User: The target is dynein light chain: MSEELQQESVDITSAALEKFTIEKDIAAQIKKEFDRRHGPTWHVVVGKNFGSYVTHETKHFIYFYVGSLAILIWKS
The starting binder is a nanobody: QVQLVESGGGLVQAGGTLKLSCAASGSSLIFLYAAWYRQAPGKQRELVASIRSSGSTKYADSVKGRFTISKDNAENTLYLRMNSLKPEDTAVYYCKALIERYDPLYLYWGQGTQVTVSS

Predicted complex (target, then binder):
């Protein structure tokens, strides 16, 4: 994952969690902001217990937790 | 769970110096990305300084040459040394970090510490 993706993930995710509590609304907000700042096409999953298997552009994948909430962000 | 706790804020005269600390509770922590943000009343939150796992740093133009971000992985602590403080630096300062604990990454942030610079 790139250093820019790390910075953007911190900024965008913390702001989304201040505004929304429902997982789909958090994911939608994060995706919308990534697409706006960096162009399409970004994908986001927000949830507690999920598996994932995705294909992504090199260094355009990040997976992290906020408490028990898992957040997956990638570009394909 | 890890908590980030900011300290070192307070009231200081213009031209003064403060050192902010952001302590992470827990063991076996690696700061992958850590940053200080600030928010003045009626303003949007802004990035002040960031440090990466490589040790590479970035600064907002308004603080370059005056502020220094650093980290101590052994103490699980992020620092912001603020020199030549100006009234415009008055804000609540927050730390935010992506931290590696074994396999997964975690995003944490603190509640903030107030810095007030008087003339």
């Amino acid at each position: 994952m790139s250093e820019e993706l790390q910075q953007e993930s911190v900024d965008i995710t913390s702001a989304a969690l201040e505004k929304f509590t429902i997982e789909k609304d958090i994911a939608a907000q994060i995706k919308k902001e990534f697409d706006r700042r960096h162009g399409p096409t970004w994908h986001v999953v927000v949830g507690k217990n999920f598996g994932s298997y995705v294909t992504h552009e090199t260094k355009h994948f990040i997976y992290f937790y906020v408490g028990s909430l898992a957040i997956l962000i990638w570009k394909s | 769970q890890v908590q980030l706790v900011e300290s070192g804020g307070g009231l200081v005269q213009a031209g003064g110096t403060l050192k902010l600390s952001c302590a992470a509770s827990g063991s076996s922590l690696i700061f992958l990305y850590a940053a200080w943000y600030r928010q003045a009343p009626g303003k949007q939150r802004e990035l002040v300084a960031s440090i990466r796992s490589s040790g590479s740093t970035k600064y907002a133009d308004s603080v370059k040459g005056r502020f220094t971000i650093s980290k101590d992985n052994a103490e699980n602590t992020l620092y912001l040394r603020m020199n030549s403080l100006k009234p415009e630096d008055t804000a609540v300062y927050y730390c935010k970090a992506l931290i590696e604990r074994y396999d997964p990454l975690y995003l944490y942030w603190g509640q903030g510490t107030q810095v007030t610079v008087s003339s």
Where does it sit?

Model: On a target helix running from E3 to E18 and the strand from I62 to V66, with loop residues M1 and G67 alongside. Numbering is sequential along each chain, without an antibody scheme. All structures and binding changes here are computational predictions, not observations. Each variant is compared with the reference, the best design so far.

User: Binder L98, in CDR3, rests against target Q6 and F64. Would L98A make a poorer binder?

Model: Yes, a far poorer one is predicted, with no reliable pose. Leucine probably fills a space between helix and strand that alanine leaves empty.

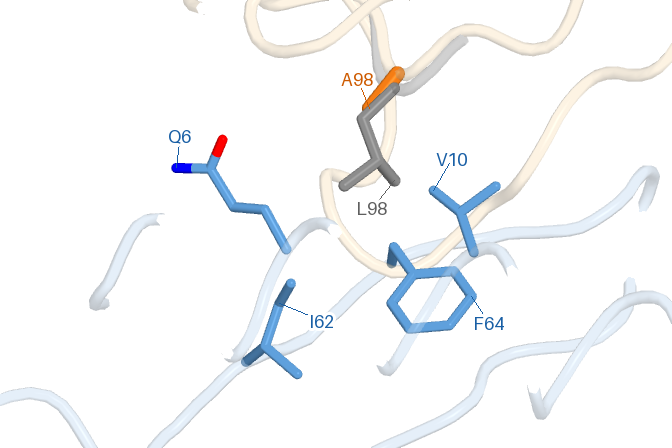
L98A overlaid on the reference pose near target Q6, V10, I62 and F64, with the old side chain gray, the new one orange and target residues blue. Only one of the repeated predictions is pictured each time, with dashes for its possible hydrogen bonds; only those that persist from model to model count as bonds in the text.

User: Binder S54, in CDR2, only grazes target E3. What does S54N do to affinity?

Model: Predicted affinity falls sharply, and the model cannot place the binder confidently. So marginal a contact does not explain the loss.

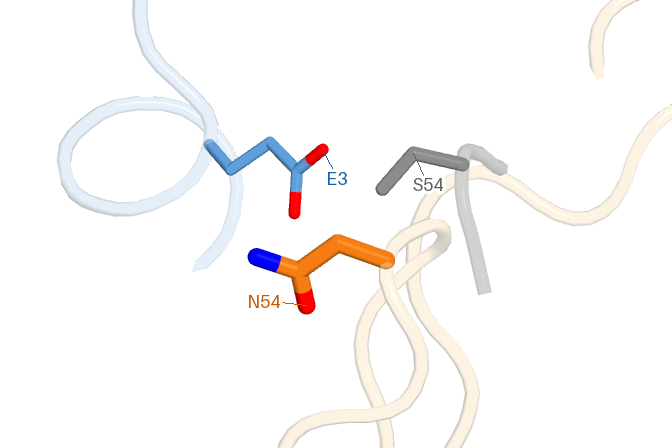
S54N beside target E3.

User: Binder L105, in CDR3, touches target M1 and F64 and shares a backbone hydrogen bond with Y65. Is L105I an improvement or a regression?

Model: A predicted improvement, and it becomes the reference. Isoleucine keeps F64 and the backbone bond, though it loses M1 in this pose, and binder Y37 leaves target V10. The contacts don't explain the gain, but branching near the backbone may favor the extended shape needed to pair with a strand.

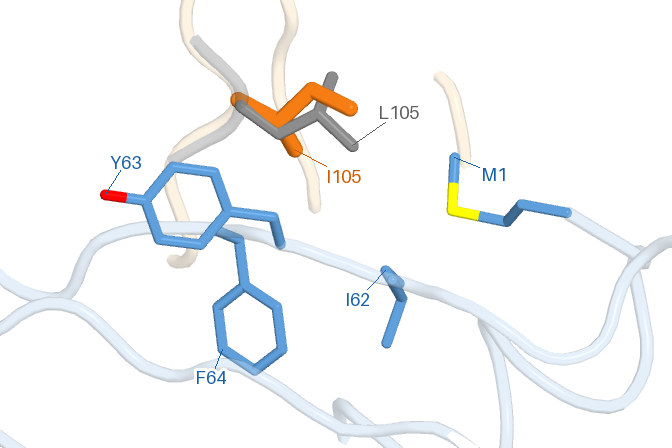
L105I with target M1, I62, Y63 and F64.

User: Binder L107, in CDR3, nestles among target V10, T13, F64 and V66, its backbone bonded to Y65. Is binding lower or higher after L107M?

Model: Much lower in the prediction, with no dependable pose. Methionine is also hydrophobic, so this pocket seems to select for shape too.

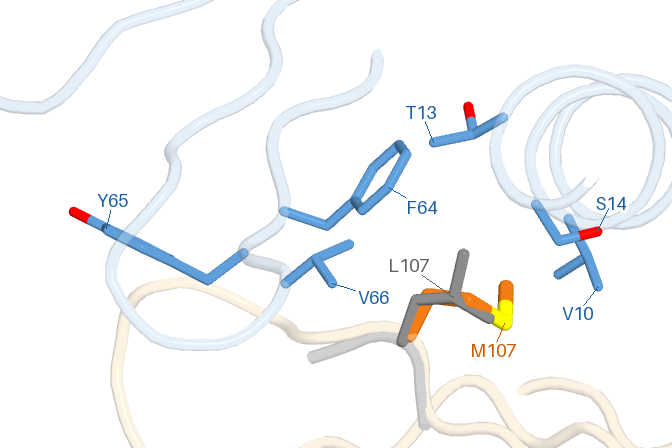
L107M overlaid on the reference pose, among target V10, T13, F64, Y65 and V66.

User: Binder P104, in CDR3, lies against target Y65. Does P104R make a better or worse binder?

Model: A better one, as modelled, and the mutation is kept. Arginine still lies against Y65. Its long chain and charged, flat tip may suit an aromatic ring, or removing proline may relax the loop.

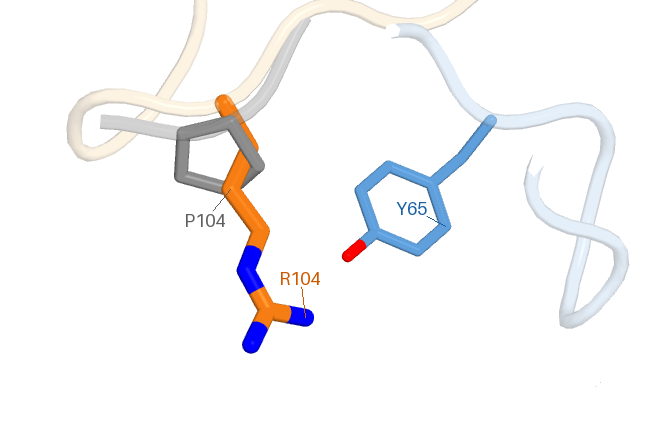
P104R beside target Y65.

User: Binder L32, in CDR1, just brushes target M1 and Q6. Suppose it becomes alanine, L32A. Is the binder poorer?

Model: Yes, it is expected to be much poorer, and no convincing pose emerges. Those faint contacts hardly account for it; leucine may instead support the binder's own loops.

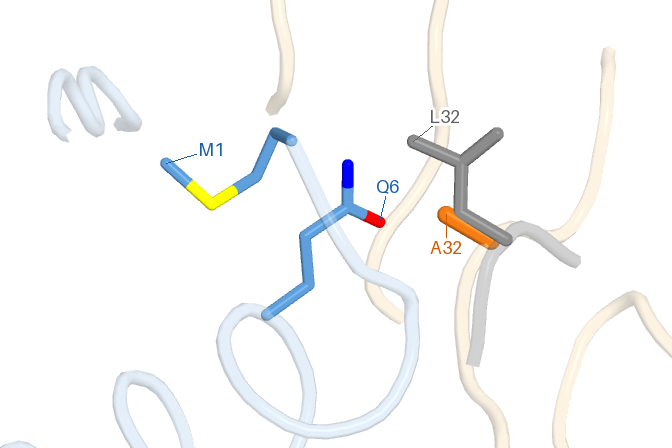
L32A near target M1 and Q6.

User: Binder Y33, in CDR1, covers target Q6, Q7 and V10. Evaluate the effect of Y33V.

Model: There is no discernible change in predicted affinity, so the reference stays. Valine keeps Q6 and Q7 but loses V10. Binder Y37 picks up V10 and bonds to target Q7, and binder S54 gains a backbone bond to target E3, while binder R52 loses its salt bridge to E3 and hydrogen bond to Q7. These shifts may cancel out.

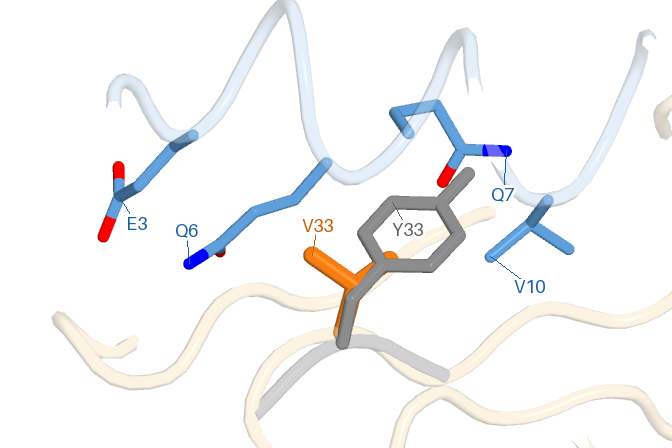
Y33V with target E3, Q6, Q7 and V10.

User: Back to binder L107, in its pocket between target V10, T13, F64 and V66. Is L107V an improvement or a regression?

Model: A large predicted regression, without a trustworthy pose. Valine is probably too short to fill the pocket as leucine does.

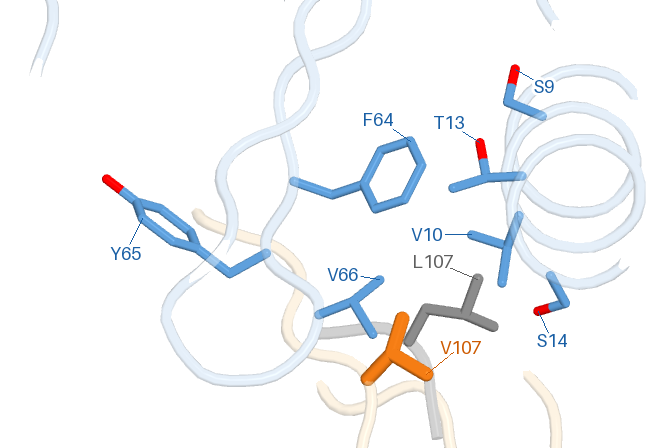
L107V with target V10, T13, F64, Y65 and V66.

User: Binder Y106, in CDR3, leans on target Y65. Is binding lower or higher after Y106I?

Model: Computed binding is far lower, and the placement is uncertain. A branched aliphatic side chain may be a poor substitute for a flat ring here.

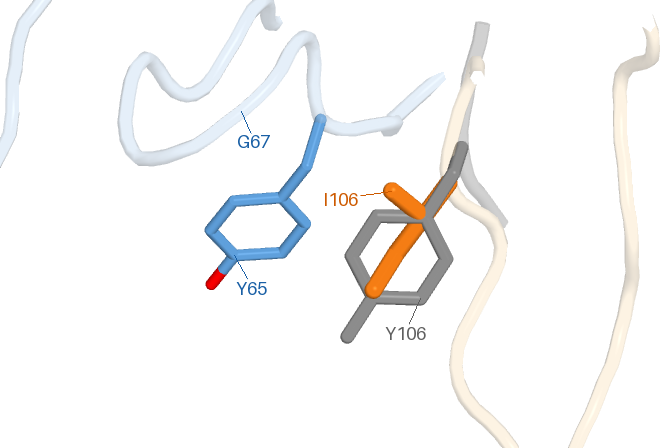
Y106I near target Y65 and G67.

User: And Y106G, which removes that side chain from beside target Y65 altogether: better or worse?

Model: Worse in the prediction, though less so than isoleucine. Glycine scarcely reaches Y65, and binder W109 loses target S14 and L17, while binder Y37 gains target V10. Losing the ring probably costs packing, and isoleucine may add an awkward fit on top of that.

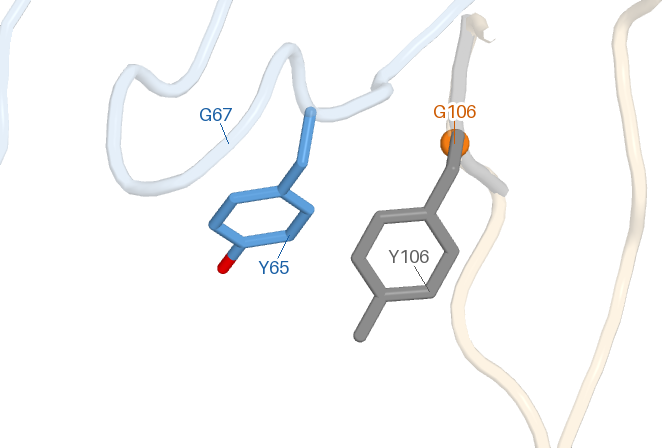
Y106G near target Y65 and G67.

User: Suppose Y106F puts phenylalanine where that tyrosine meets target Y65. Is the binder poorer?

Model: No, it is predicted to be about as good, and the reference keeps tyrosine. Phenylalanine still leans on Y65, suggesting that the ring matters and the hydroxyl is dispensable.

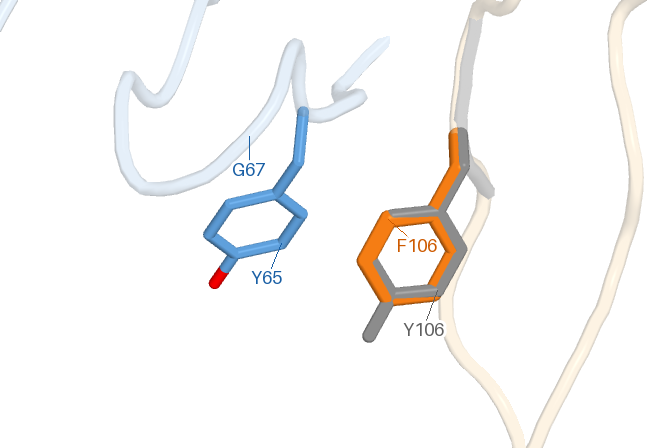
Y106F near target Y65 and G67.

User: Binder I105 contacts target F64 and pairs its backbone with Y65. How does I105S affect affinity?

Model: Modelled affinity decreases. Serine keeps both interactions, though binder L98 loses target V10. A small polar group likely covers F64 less well than isoleucine does.

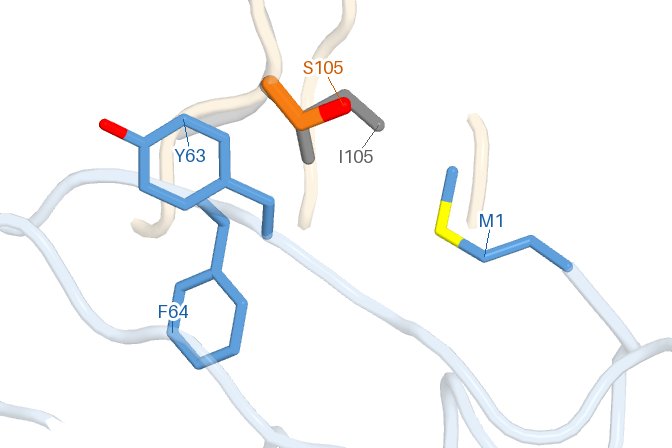
I105S with target M1, Y63 and F64.

User: Binder R52, in CDR2, lies against target E3, forms a salt bridge with it and hydrogen-bonds to Q7. Is R52F an improvement or a regression?

Model: An improvement by prediction, and it is carried forward. Phenylalanine rests on E3 and Q7, which gain hydrogen bonds from binder S56 and S50 respectively, while binder W109 loses target L17. An exposed salt bridge can be worth little, and the ring may do more by covering the side-chain carbons while the serines meet the polar ends.

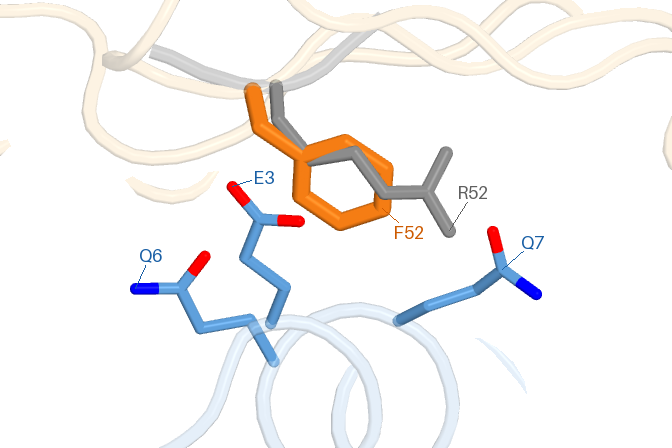
R52F with target E3, Q6 and Q7.

User: With binder F52 now on target E3 and Q7, is binding lower or higher after F52N?

Model: It is predicted to be lower. Asparagine touches and hydrogen-bonds to E3 but leaves Q7. Binder Y37, S50 and S54 lose hydrogen bonds to target D11, Q7 and E3 respectively, although Y37 gains target V10 and binder W109 regains L17. The ring's broad surface seems more useful than a direct polar bond.

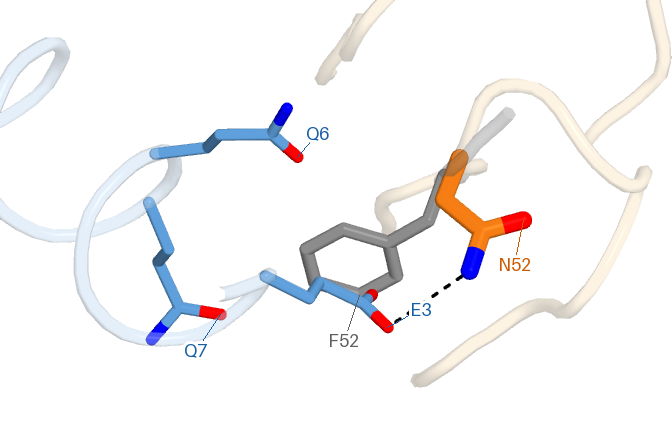
F52N with target E3, Q6 and Q7.

User: Binder L107 still sits among target V10, T13, F64 and V66. Does L107T make a better or worse binder?

Model: A much worse one is expected, with no credible pose. Threonine is short like valine and brings a hydroxyl into mostly hydrophobic surroundings. Neither of them, nor methionine, appears to reproduce leucine's fit.

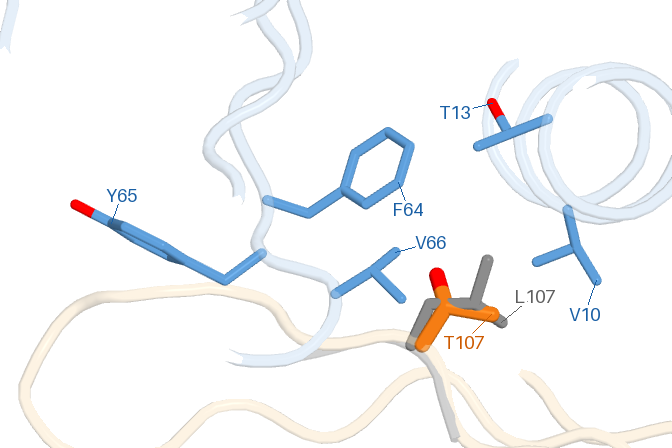
L107T overlaid on the reference pose, among target V10, T13, F64, Y65 and V66.

User: Binder Y33 still covers target Q6, Q7 and V10. Would Y33N make a poorer binder?

Model: Yes, far poorer as computed. Asparagine trades that packing for a hydrogen bond to Q7, and binder Y37 also bonds to Q7. Binder L98, I105 and L107 lose target Q6, M1 and T13 respectively. Since valine was tolerated in an earlier reference, this position probably needs nonpolar surface more than size.

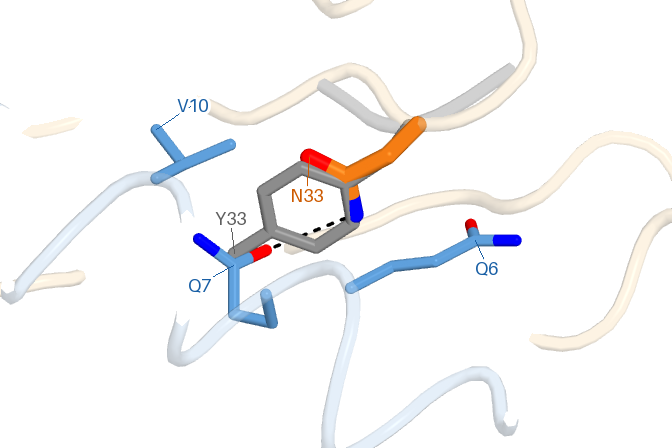
Y33N with target Q6, Q7 and V10.

User: Which design is best overall?

Model: The one carrying L105I, P104R and R52F, which has a confidently modelled interface and is predicted to bind far better than the start: QVQLVESGGGLVQAGGTLKLSCAASGSSLIFLYAAWYRQAPGKQRELVASIFSSGSTKYADSVKGRFTISKDNAENTLYLRMNSLKPEDTAVYYCKALIERYDRIYLYWGQGTQVTVSS

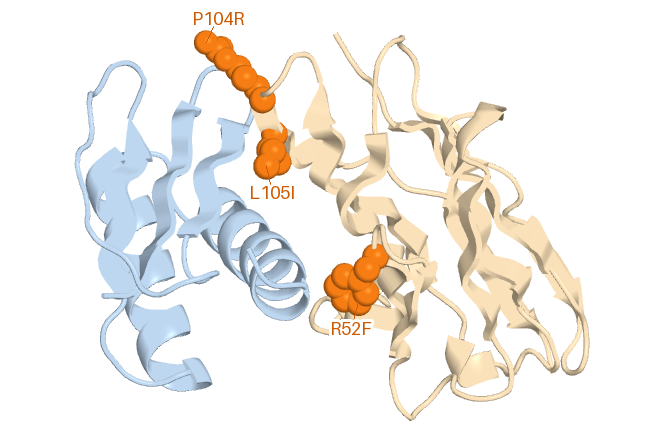
The whole final complex, with the target pale blue, the binder pale orange and side chains that differ from the start as orange spheres.

User: What does this target want from a binder?

Model: The predictions favor a CDR3 whose backbone pairs with target Y65 through binder positions 105 and 107. Leucines at binder 98 and 107 fill the space between the target's helix and strand, around V10 and F64. Binder 105 does best with isoleucine against F64, while arginine at 104 and an aromatic ring at 106 lie against Y65.

Along the target helix, they favor phenylalanine at binder 52 over E3 and Q7, with serines nearby for hydrogen bonds, and tyrosine or valine at binder 33. Binder Y37, R45 and K96 make polar contacts with target D11, E18 and S14 respectively, but no variant tests them.

The predictions argue against shrinking binder L98, swapping L107 even for similar residues, removing the ring at 106, or putting small polar side chains at 33, 52 or 105. Binder L32 and S54 are also best kept, despite their slight contacts in the starting design.